The target is the protein translation factor SUI1 homolog from Candidatus Naiadarchaeales.

Target sequence: MAICKICGLPEETCMHSQQLGGGAQVRITTDTRSYGKKVTVVHGVPQDQINEVAKELKTRCAAGGTIKNGKIEIQGEHNRKVKTILEEKGFRVS

Starting binder: SNVARLNALLRMIDRLLVVAKKFARTSKKHRKKFKRIVKKLKKLKKKAKKLLKKAKKDPDSEKIKNEADNLWDEFASIDDELDALVKAN

In silico complex, binder last:
């Protein structure tokens, strides 16, 4: 019986394994432009989910974003909100 | 909402305008390129204001959402260009 690494419940009862993310690990970083503007970068979202995830992040952060080199870039500093959204969708955030 | 996203875009455009105008005045190597970026940003600002007016009348339109996404993509391209140019300055 596998245990969810996010919440500690058995995977058969854990909402993370039954959601879009399926417990996949993602990482959030911040890129800073030379003039100080921040860009939030999400790594590790599977390609078959990346468009849907990017669309939701842009909407809920009230921001623009693009997909570059398999990564989601959201304009601005949204690390906490992005983390919350990704966890709601079943991703493990490192 | 579309309104919130377009207001955020306008604020971001204004931030980049401050930077681009500064370098357009002070750059010795790339003055013309910075002036071109200022022009692009002013044009984008006009488009964003026009779309914001439409969004206030129909804030949940999927068509307006897609148009806003296109304007944000234009912004991202200009942002990449500005960053590269500042680094080269």
């Amino acid at each position: 019986m596998a245990i969810c690494k996010i919440c500690g419940l058995p995977e058969e009862t854990c909402m993370h394994s039954q959601q879009l993310g399926g417990g996949a690990q993602v990482r959030i970083t911040t890129d800073t432009r030379s003039y100080g503007k921040k860009v939030t970068v999400v790594h590790g979202v599977p390609q078959d989910q990346i468009n849907e995830v990017a669309k939701e992040l842009k909407t809920r952060c009230a921001a623009g974003g693009t997909i570059k080199n398999g990564k989601i870039e959201i304009q601005g500093e949204h690390n906490r909100k992005v983390k919350t959204i990704l966890e709601e969708k079943g991703f493990r955030v490192s | 909402s579309n309104v919130a996203r377009l207001n955020a875009l306008l604020r971001m455009i204004d931030r980049l305008l401050v930077v681009a105008k500064k370098f357009a005045r002070t750059s010795k190597k790339h003055r013309k390129k910075f002036k071109r970026i200022v022009k692009k940003l002013k044009k984008l600002k006009k488009k964003a204001k026009k779309l914001l007016k439409k969004a206030k009348k129909d804030p949940d339109s999927e068509k307006i959402k897609n148009e806003a996404d296109n304007l944000w993509d234009e912004f991202a391209s200009i942002d990449d260009e500005l960053d590269a140019l500042v680094k080269a300055n």

All structures and outcomes below reflect a model's predictions about the interface, not laboratory measurements.

Round 1 combined R5F, R15Y and D58A. In the binder's first helix, Arg5 lay against target Ala62 and hydrogen-bonded to the Ala63 backbone, while Arg15 touched target Lys37. Binder Asp58, in a loop, had no lasting partner. Predicted binding was improved, and all three substitutions entered the parent sequence. Phe5 still covered Ala62, Tyr15 touched target Tyr35 and Lys37 and hydrogen-bonded to the Tyr35 backbone, and Ala58 stayed off the interface. Removing positive charge beside Lys37 may have helped, but the credit could not be divided.

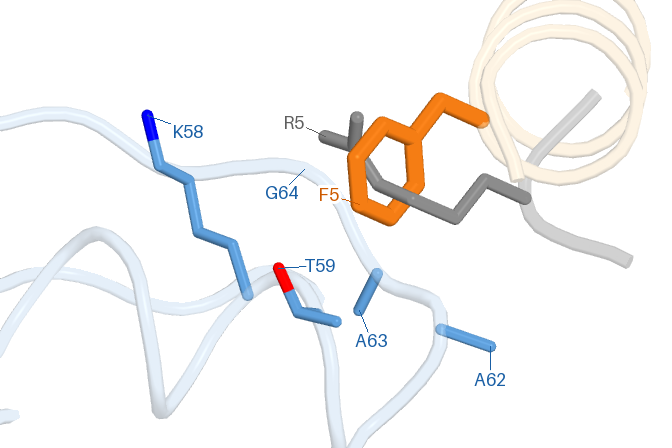
R5F near target Ala62, Ala63 and Gly64, with the old side chain gray, the new one orange and target residues blue. These views use one predicted model apiece and draw its polar contacts as dashes; a bond that most other predictions lack is treated as absent in the text.

Round 2 tried D83P in the binder's third helix. Asp83 made a salt bridge with target Arg33, hydrogen-bonded to Ser34 and rested against Tyr35. Predicted binding was sharply reduced, and the model could not place the binder reliably. Proline offers none of those polar side-chain interactions and probably strained the helix too.

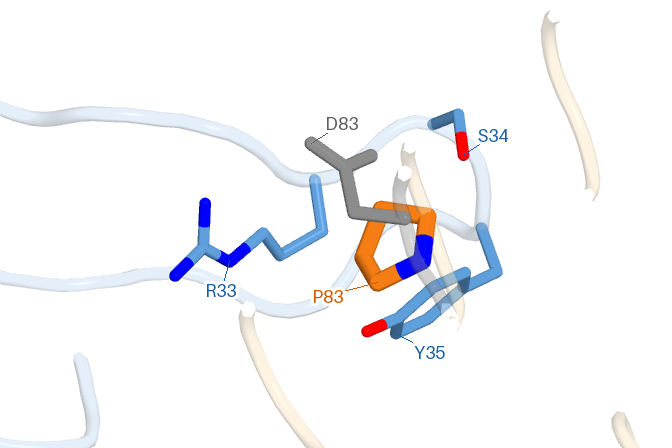
D83P overlaid on the parent's pose, beside target Arg33, Ser34 and Tyr35.

In round 3, L16A shortened a first-helix leucine that sat against target Tyr35 and Lys37. This was predicted to be very harmful, and no trustworthy binding arrangement emerged. Alanine was probably too small to cover the tyrosine ring and the hydrocarbon stem of the lysine.

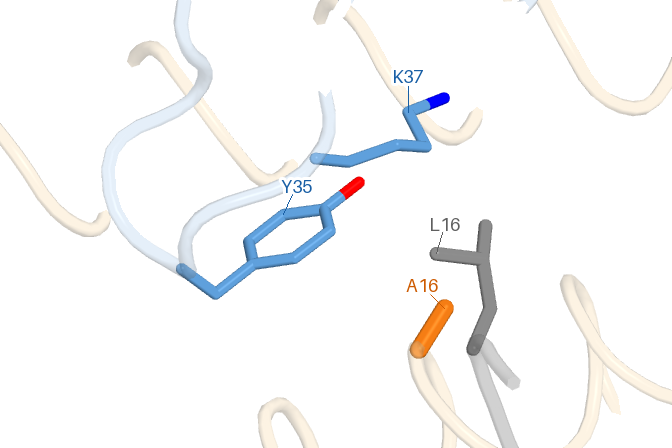
L16A next to target Tyr35 and Lys37.

Round 4 made K65W in the third helix, where binder Lys65 stood near another positive charge, target Lys55. The modelled interface improved, and the substitution was kept. Trp65 lay against target Lys55 and Lys58. The likely benefit was twofold: the repulsion disappeared, and a broad aromatic ring gave the long lysine side chains a surface to rest on.

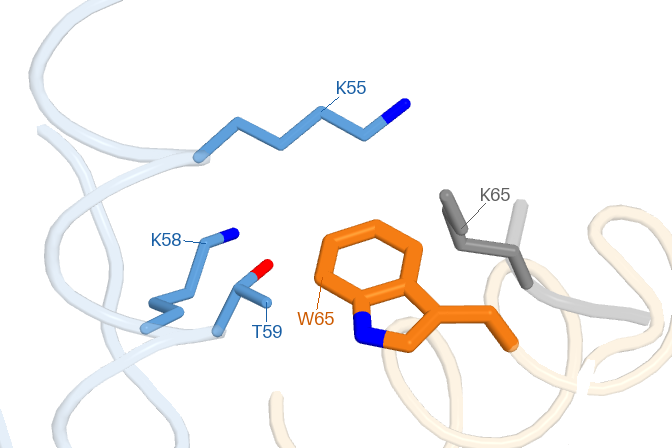
K65W with target Lys55, Lys58 and Thr59.

Round 5 brought together M12H, Y15R and L16N in the first helix. All three original residues touched target Lys37; Met12 also reached Gln75, and Tyr15 by now hydrogen-bonded to the backbone of both Tyr35 and Lys37. The combination was predicted to weaken binding greatly. His12 formed a hydrogen bond with Lys37, but Arg15 lacked the backbone bonds and Asn16 only grazed the target. This patch may have become too polar, although no single substitution could be blamed.

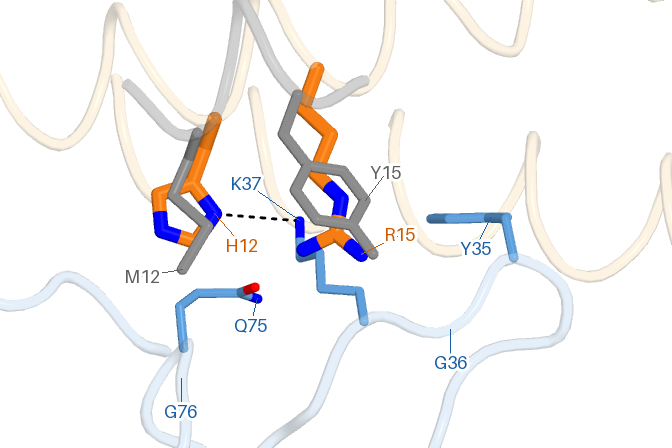
Y15R and M12H around target Tyr35, Lys37 and Gln75.

Round 6 changed the third helix with E62K, W72T and A76L. Binder Glu62 formed a salt bridge with target Lys55, Trp72 spanned target Ala63, Gly64 and Gln75, and Ala76 just brushed target Thr66 and Gln75. The modelled interface deteriorated badly. Lys62 found no partner, and Thr72 reached only Gly64. Leu76 made new contact with target Gly65, Thr66 and Gln75, so any benefit there was presumably outweighed by losing the salt bridge and the large ring.

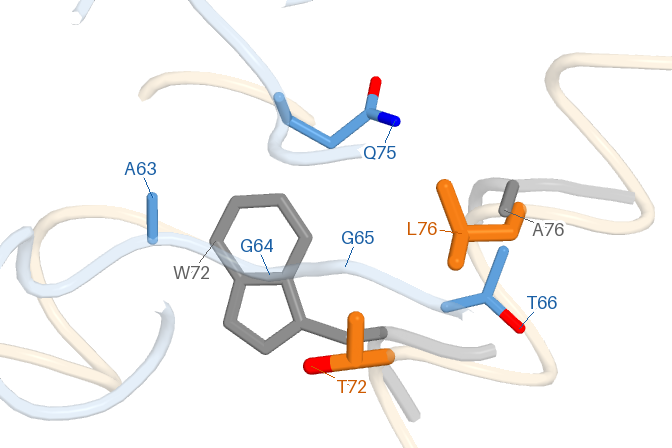
W72T and A76L facing target Ala63, Gly64, Gly65, Thr66 and Gln75.

For round 7 the substitution was D73P, at a third-helix position that only skimmed target Gly65 and Thr66. Predicted binding was much reduced. Pro73 made no persistent contact, while binder Phe5 came away from target Ala62 and binder Trp72 from target Ala63. Since the aspartate had touched so little, distortion of the helix was the likelier explanation.

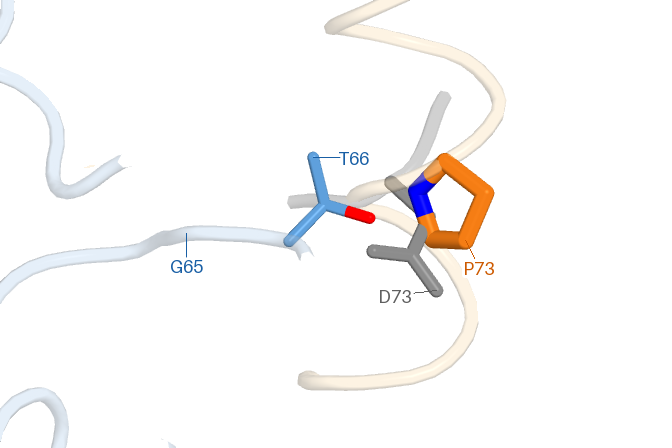
D73P near target Gly65 and Thr66.

Round 8 returned to the first helix with A8S, M12L and L16Y. Ala8 was at the fringe of target Ala62, Met12 touched target Lys37 and Gln75, and Leu16 touched Lys37. Together these were predicted to be very harmful. Ser8 and Leu12 kept the same partners, and Tyr16 added target Tyr35. However, binder Asp79 lost its salt bridge to Lys37, Tyr15 its bond to that residue's backbone, and Phe5 its contact with Ala62. The altered shapes may have nudged the neighbors out of place.

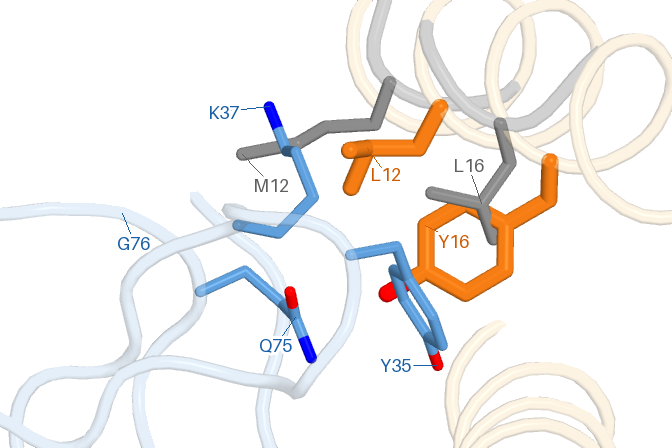
M12L and L16Y beside target Tyr35, Lys37 and Gln75.

Round 9 tested M12Y, V86Q and K87Y. Met12 lay across target Lys37 and Gln75, while Val86 and Lys87, at the end of the third helix, touched target Ser34. Predicted binding fell steeply. Gln86 and Tyr87 stayed against Ser34, but Tyr12 no longer reached Gln75, and binder Phe5 and Trp72 lost target Ala62 and Ala63, respectively. A rigid ring may fit less well than flexible methionine, though that substitution was not tested alone.

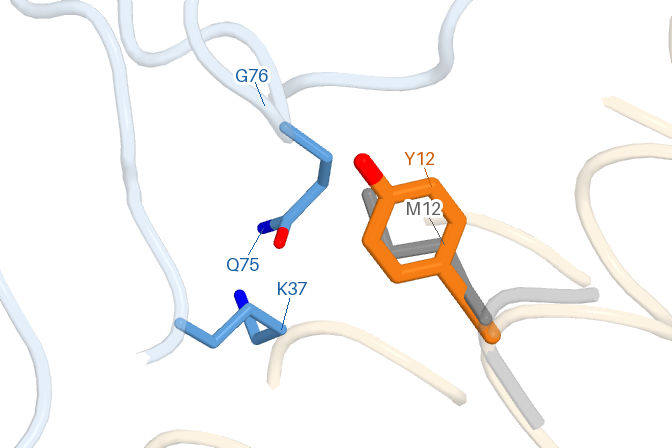
M12Y with target Lys37, Gln75 and Gly76.

In round 10 the substitutions were F5I, D69L and F75A. Binder Phe5 covered target Ala62 through Gly64. In the third helix, Asp69 paired with target Lys58, and Phe75 leaned on target Lys37 and Gln75. The modelled interface deteriorated severely. Ile5 retained only Ala62, Leu69 hardly reached the target, and Ala75 lost contact. Binder Asp73 took over the pairing with Lys58, but binder Glu62 and Trp65 both lost target Lys55. Giving up two rings and a charge probably let the binder shift.

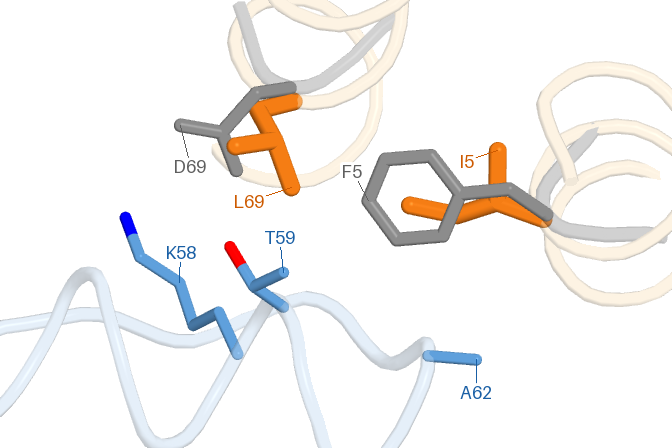
F5I and D69L near target Lys58, Thr59 and Ala62, with the parent overlaid on the new pose.

Round 11 applied A8N, D79K and D80E. Ala8 had only glancing contact with target Ala62. In the third helix, Asp79 formed salt bridges with target Arg33 and Lys37 and hydrogen bonds with Tyr35, while Asp80 paired with target Arg33 and Lys68. The set was predicted to weaken binding drastically, leaving no dependable placement of the binder. Putting Lys79 between two positive target residues was the obvious suspect, but its effect was not isolated.

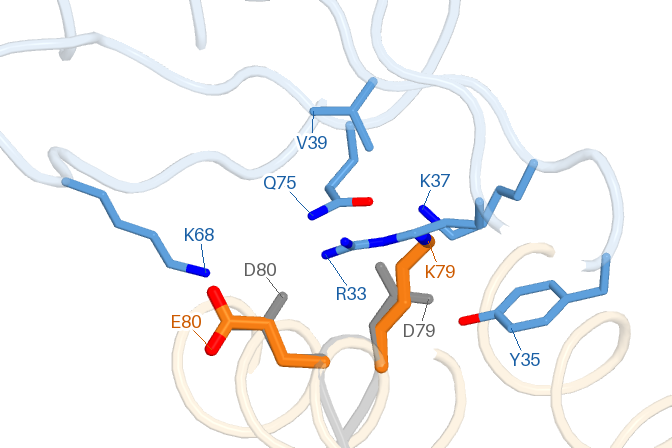
D79K and D80E overlaid on the parent's pose, near target Arg33, Tyr35, Lys37 and Lys68.

Round 12 tried A8K alone, at the first-helix position bordering target Ala62. Predicted binding was reduced. Lys8 gained a hydrogen bond to the Ala62 backbone, and a few contacts appeared elsewhere, but binder Phe5 lost Ala62, Met12 lost target Gln75, and Tyr15 lost its bond to the target Lys37 backbone. The long side chain apparently earned its bond at the expense of the helix's fit.

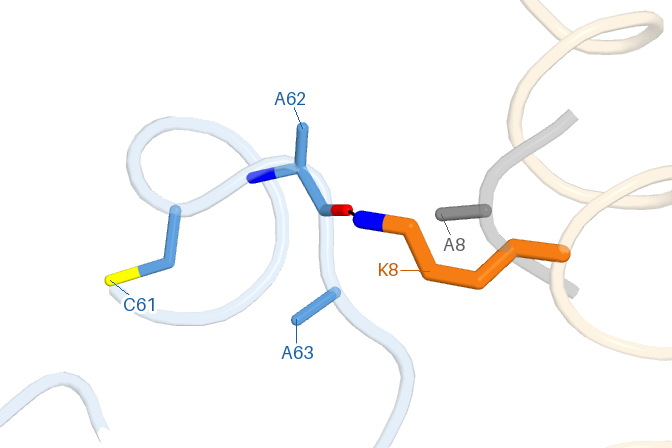
A8K beside target Cys61, Ala62 and Ala63.

Round 13, F5Y, added a hydroxyl to the binder ring covering target Ala62, Ala63 and Gly64. This was predicted to be harmful. Tyr5 touched the same residues, so the contacts did not explain the result. One possibility was the cost of partly burying a hydroxyl without a hydrogen-bonding partner.

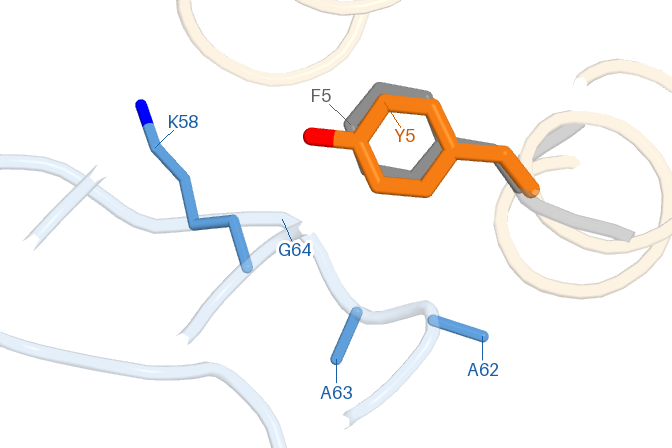
F5Y against target Ala62, Ala63 and Gly64.

In round 14, Y15Q replaced the binder tyrosine that rested on target Lys37 and hydrogen-bonded to the backbone of Tyr35 and Lys37. The modelled interface deteriorated. Gln15 held no stable contact, and binder Met12 also parted from Lys37. Glutamine can form hydrogen bonds, but it probably lacked the reach and flat surface that tyrosine supplied.

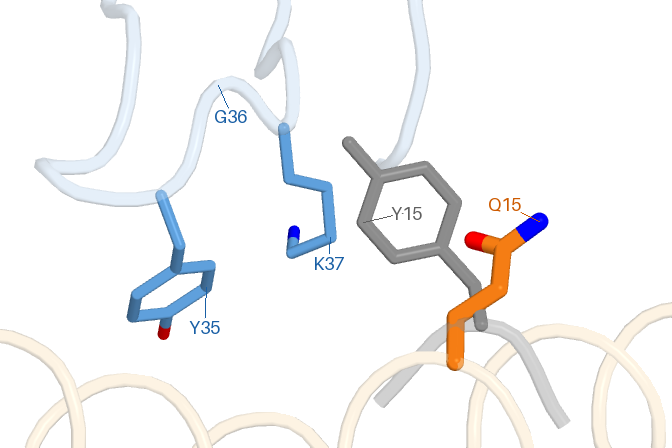
Y15Q near target Tyr35, Gly36 and Lys37.

Round 15 made D83E, lengthening the third-helix acid that engaged target Arg33, Ser34 and Tyr35. It was predicted to strengthen binding and became part of the parent sequence. Glu83 lay against all three, kept the Ser34 hydrogen bonds and added one from its own backbone to Tyr35, although the Arg33 salt bridge was no longer seen. Binder Leu16 and Val86 also met Tyr35. The extra methylene seemingly allowed a closer fit around this target loop.

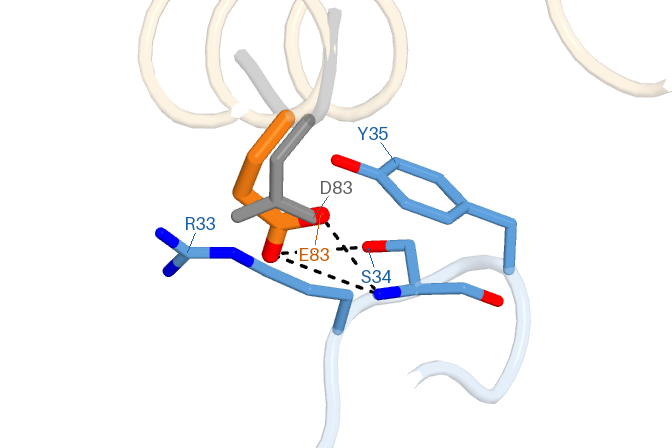
D83E with target Arg33, Ser34 and Tyr35.

Round 16 tested N70R at a third-helix position with no regular target partner. Predicted binding was essentially unchanged, and the parent sequence kept its asparagine. Arg70 made no lasting contact either, so the added charge was presumably too far away to matter.

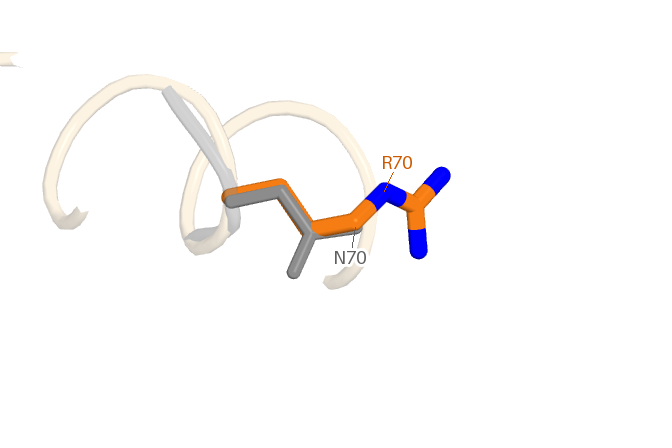
N70R, with no target residue near enough to show.

Round 17 combined F5R, L16Q and D80R. Binder Phe5 covered target Ala62 through Gly64, Leu16 touched target Tyr35 and Lys37, and Asp80 paired with target Arg33 and Lys68. Predicted binding was heavily reduced. Arg5 touched target Lys58 and Ala62 and bonded to the Ala63 backbone, but Gln16 made only faint contact and Arg80 lost both salt bridges. Weaker nonpolar packing and extra positive charge on a basic surface probably both played a part.

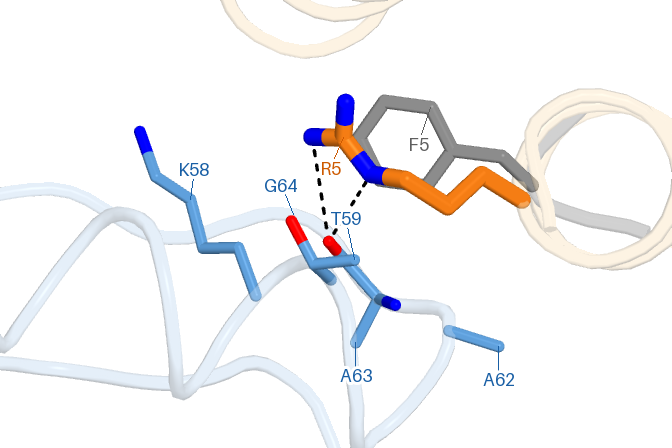
F5R near target Lys58, Ala62, Ala63 and Gly64.

Round 18 made A76I in the third helix, where alanine scarcely reached target Thr66 and Gln75. The substitution was predicted to be helpful and was retained. Ile76 settled against target Gly65, Thr66 and Gln75, although binder Phe75 gave up its contact with Gln75. The larger nonpolar side chain likely filled spare room over the target's strands. Leucine had reached the same residues in round 6, where the accompanying substitutions may have masked a benefit.

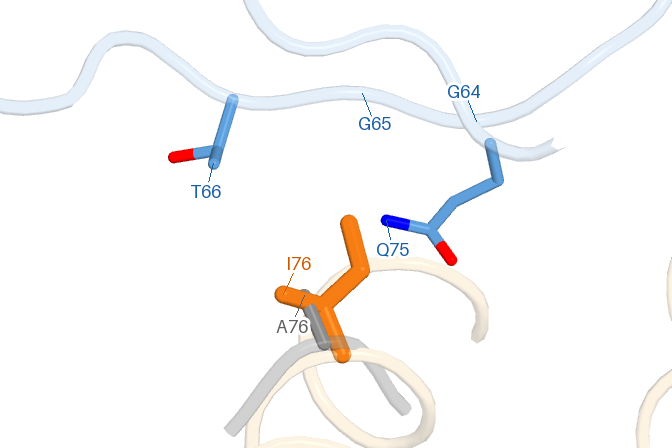
A76I against target Gly65, Thr66 and Gln75.

That design was the best overall, carrying R5F, R15Y, D58A, K65W, A76I and D83E. Its interface was modelled with confidence, and its predicted binding was greatly improved over the start.

Final binder: SNVAFLNALLRMIDYLLVVAKKFARTSKKHRKKFKRIVKKLKKLKKKAKKLLKKAKKAPDSEKIWNEADNLWDEFISIDDELEALVKAN

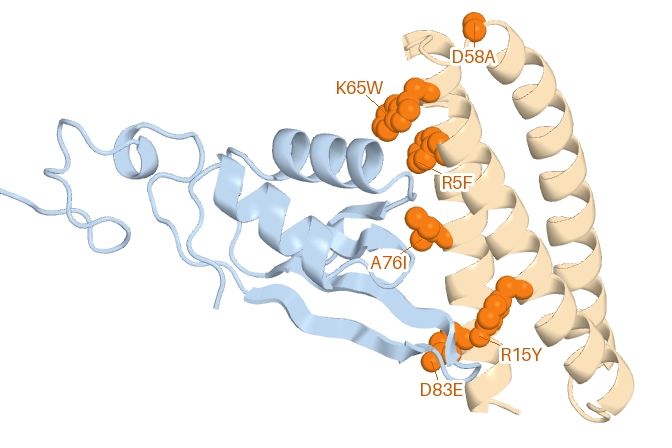
The final complex, with the target pale blue, the binder pale orange and side chains that differ from the start as orange spheres.

For this target, the predictions favor acids aimed at its positive residues: binder Glu62 at target Lys55, Asp69 at Lys58, Asp79 at Arg33 and Lys37, and Asp80 at Arg33 and Lys68. At binder position 83, glutamate is preferred for fitting and hydrogen-bonding to the target's Ser34–Tyr35 loop.

They also favor large, mostly nonpolar side chains over the target's small residues and lysine stems. Binder Phe5, Trp72 and Ile76 cover the target stretch from Ala62 to Thr66, and Trp65 rests on target Lys55 and Lys58. Binder Met12, Tyr15, Leu16 and Phe75 surround target Lys37, with Tyr15 adding backbone hydrogen bonds, while binder Val19, Leu82 and Val86 meet target Tyr35. Support is firmest at binder positions 5, 15, 16, 65, 76 and 83, where single substitutions were tested.

The predictions argue against proline in the third helix, positive charges facing the target's basic patches, and shrinking the nonpolar contacts. Adding more did not always help, either: lysine at binder position 8 and a hydroxyl on the ring at position 5 each reduced predicted binding.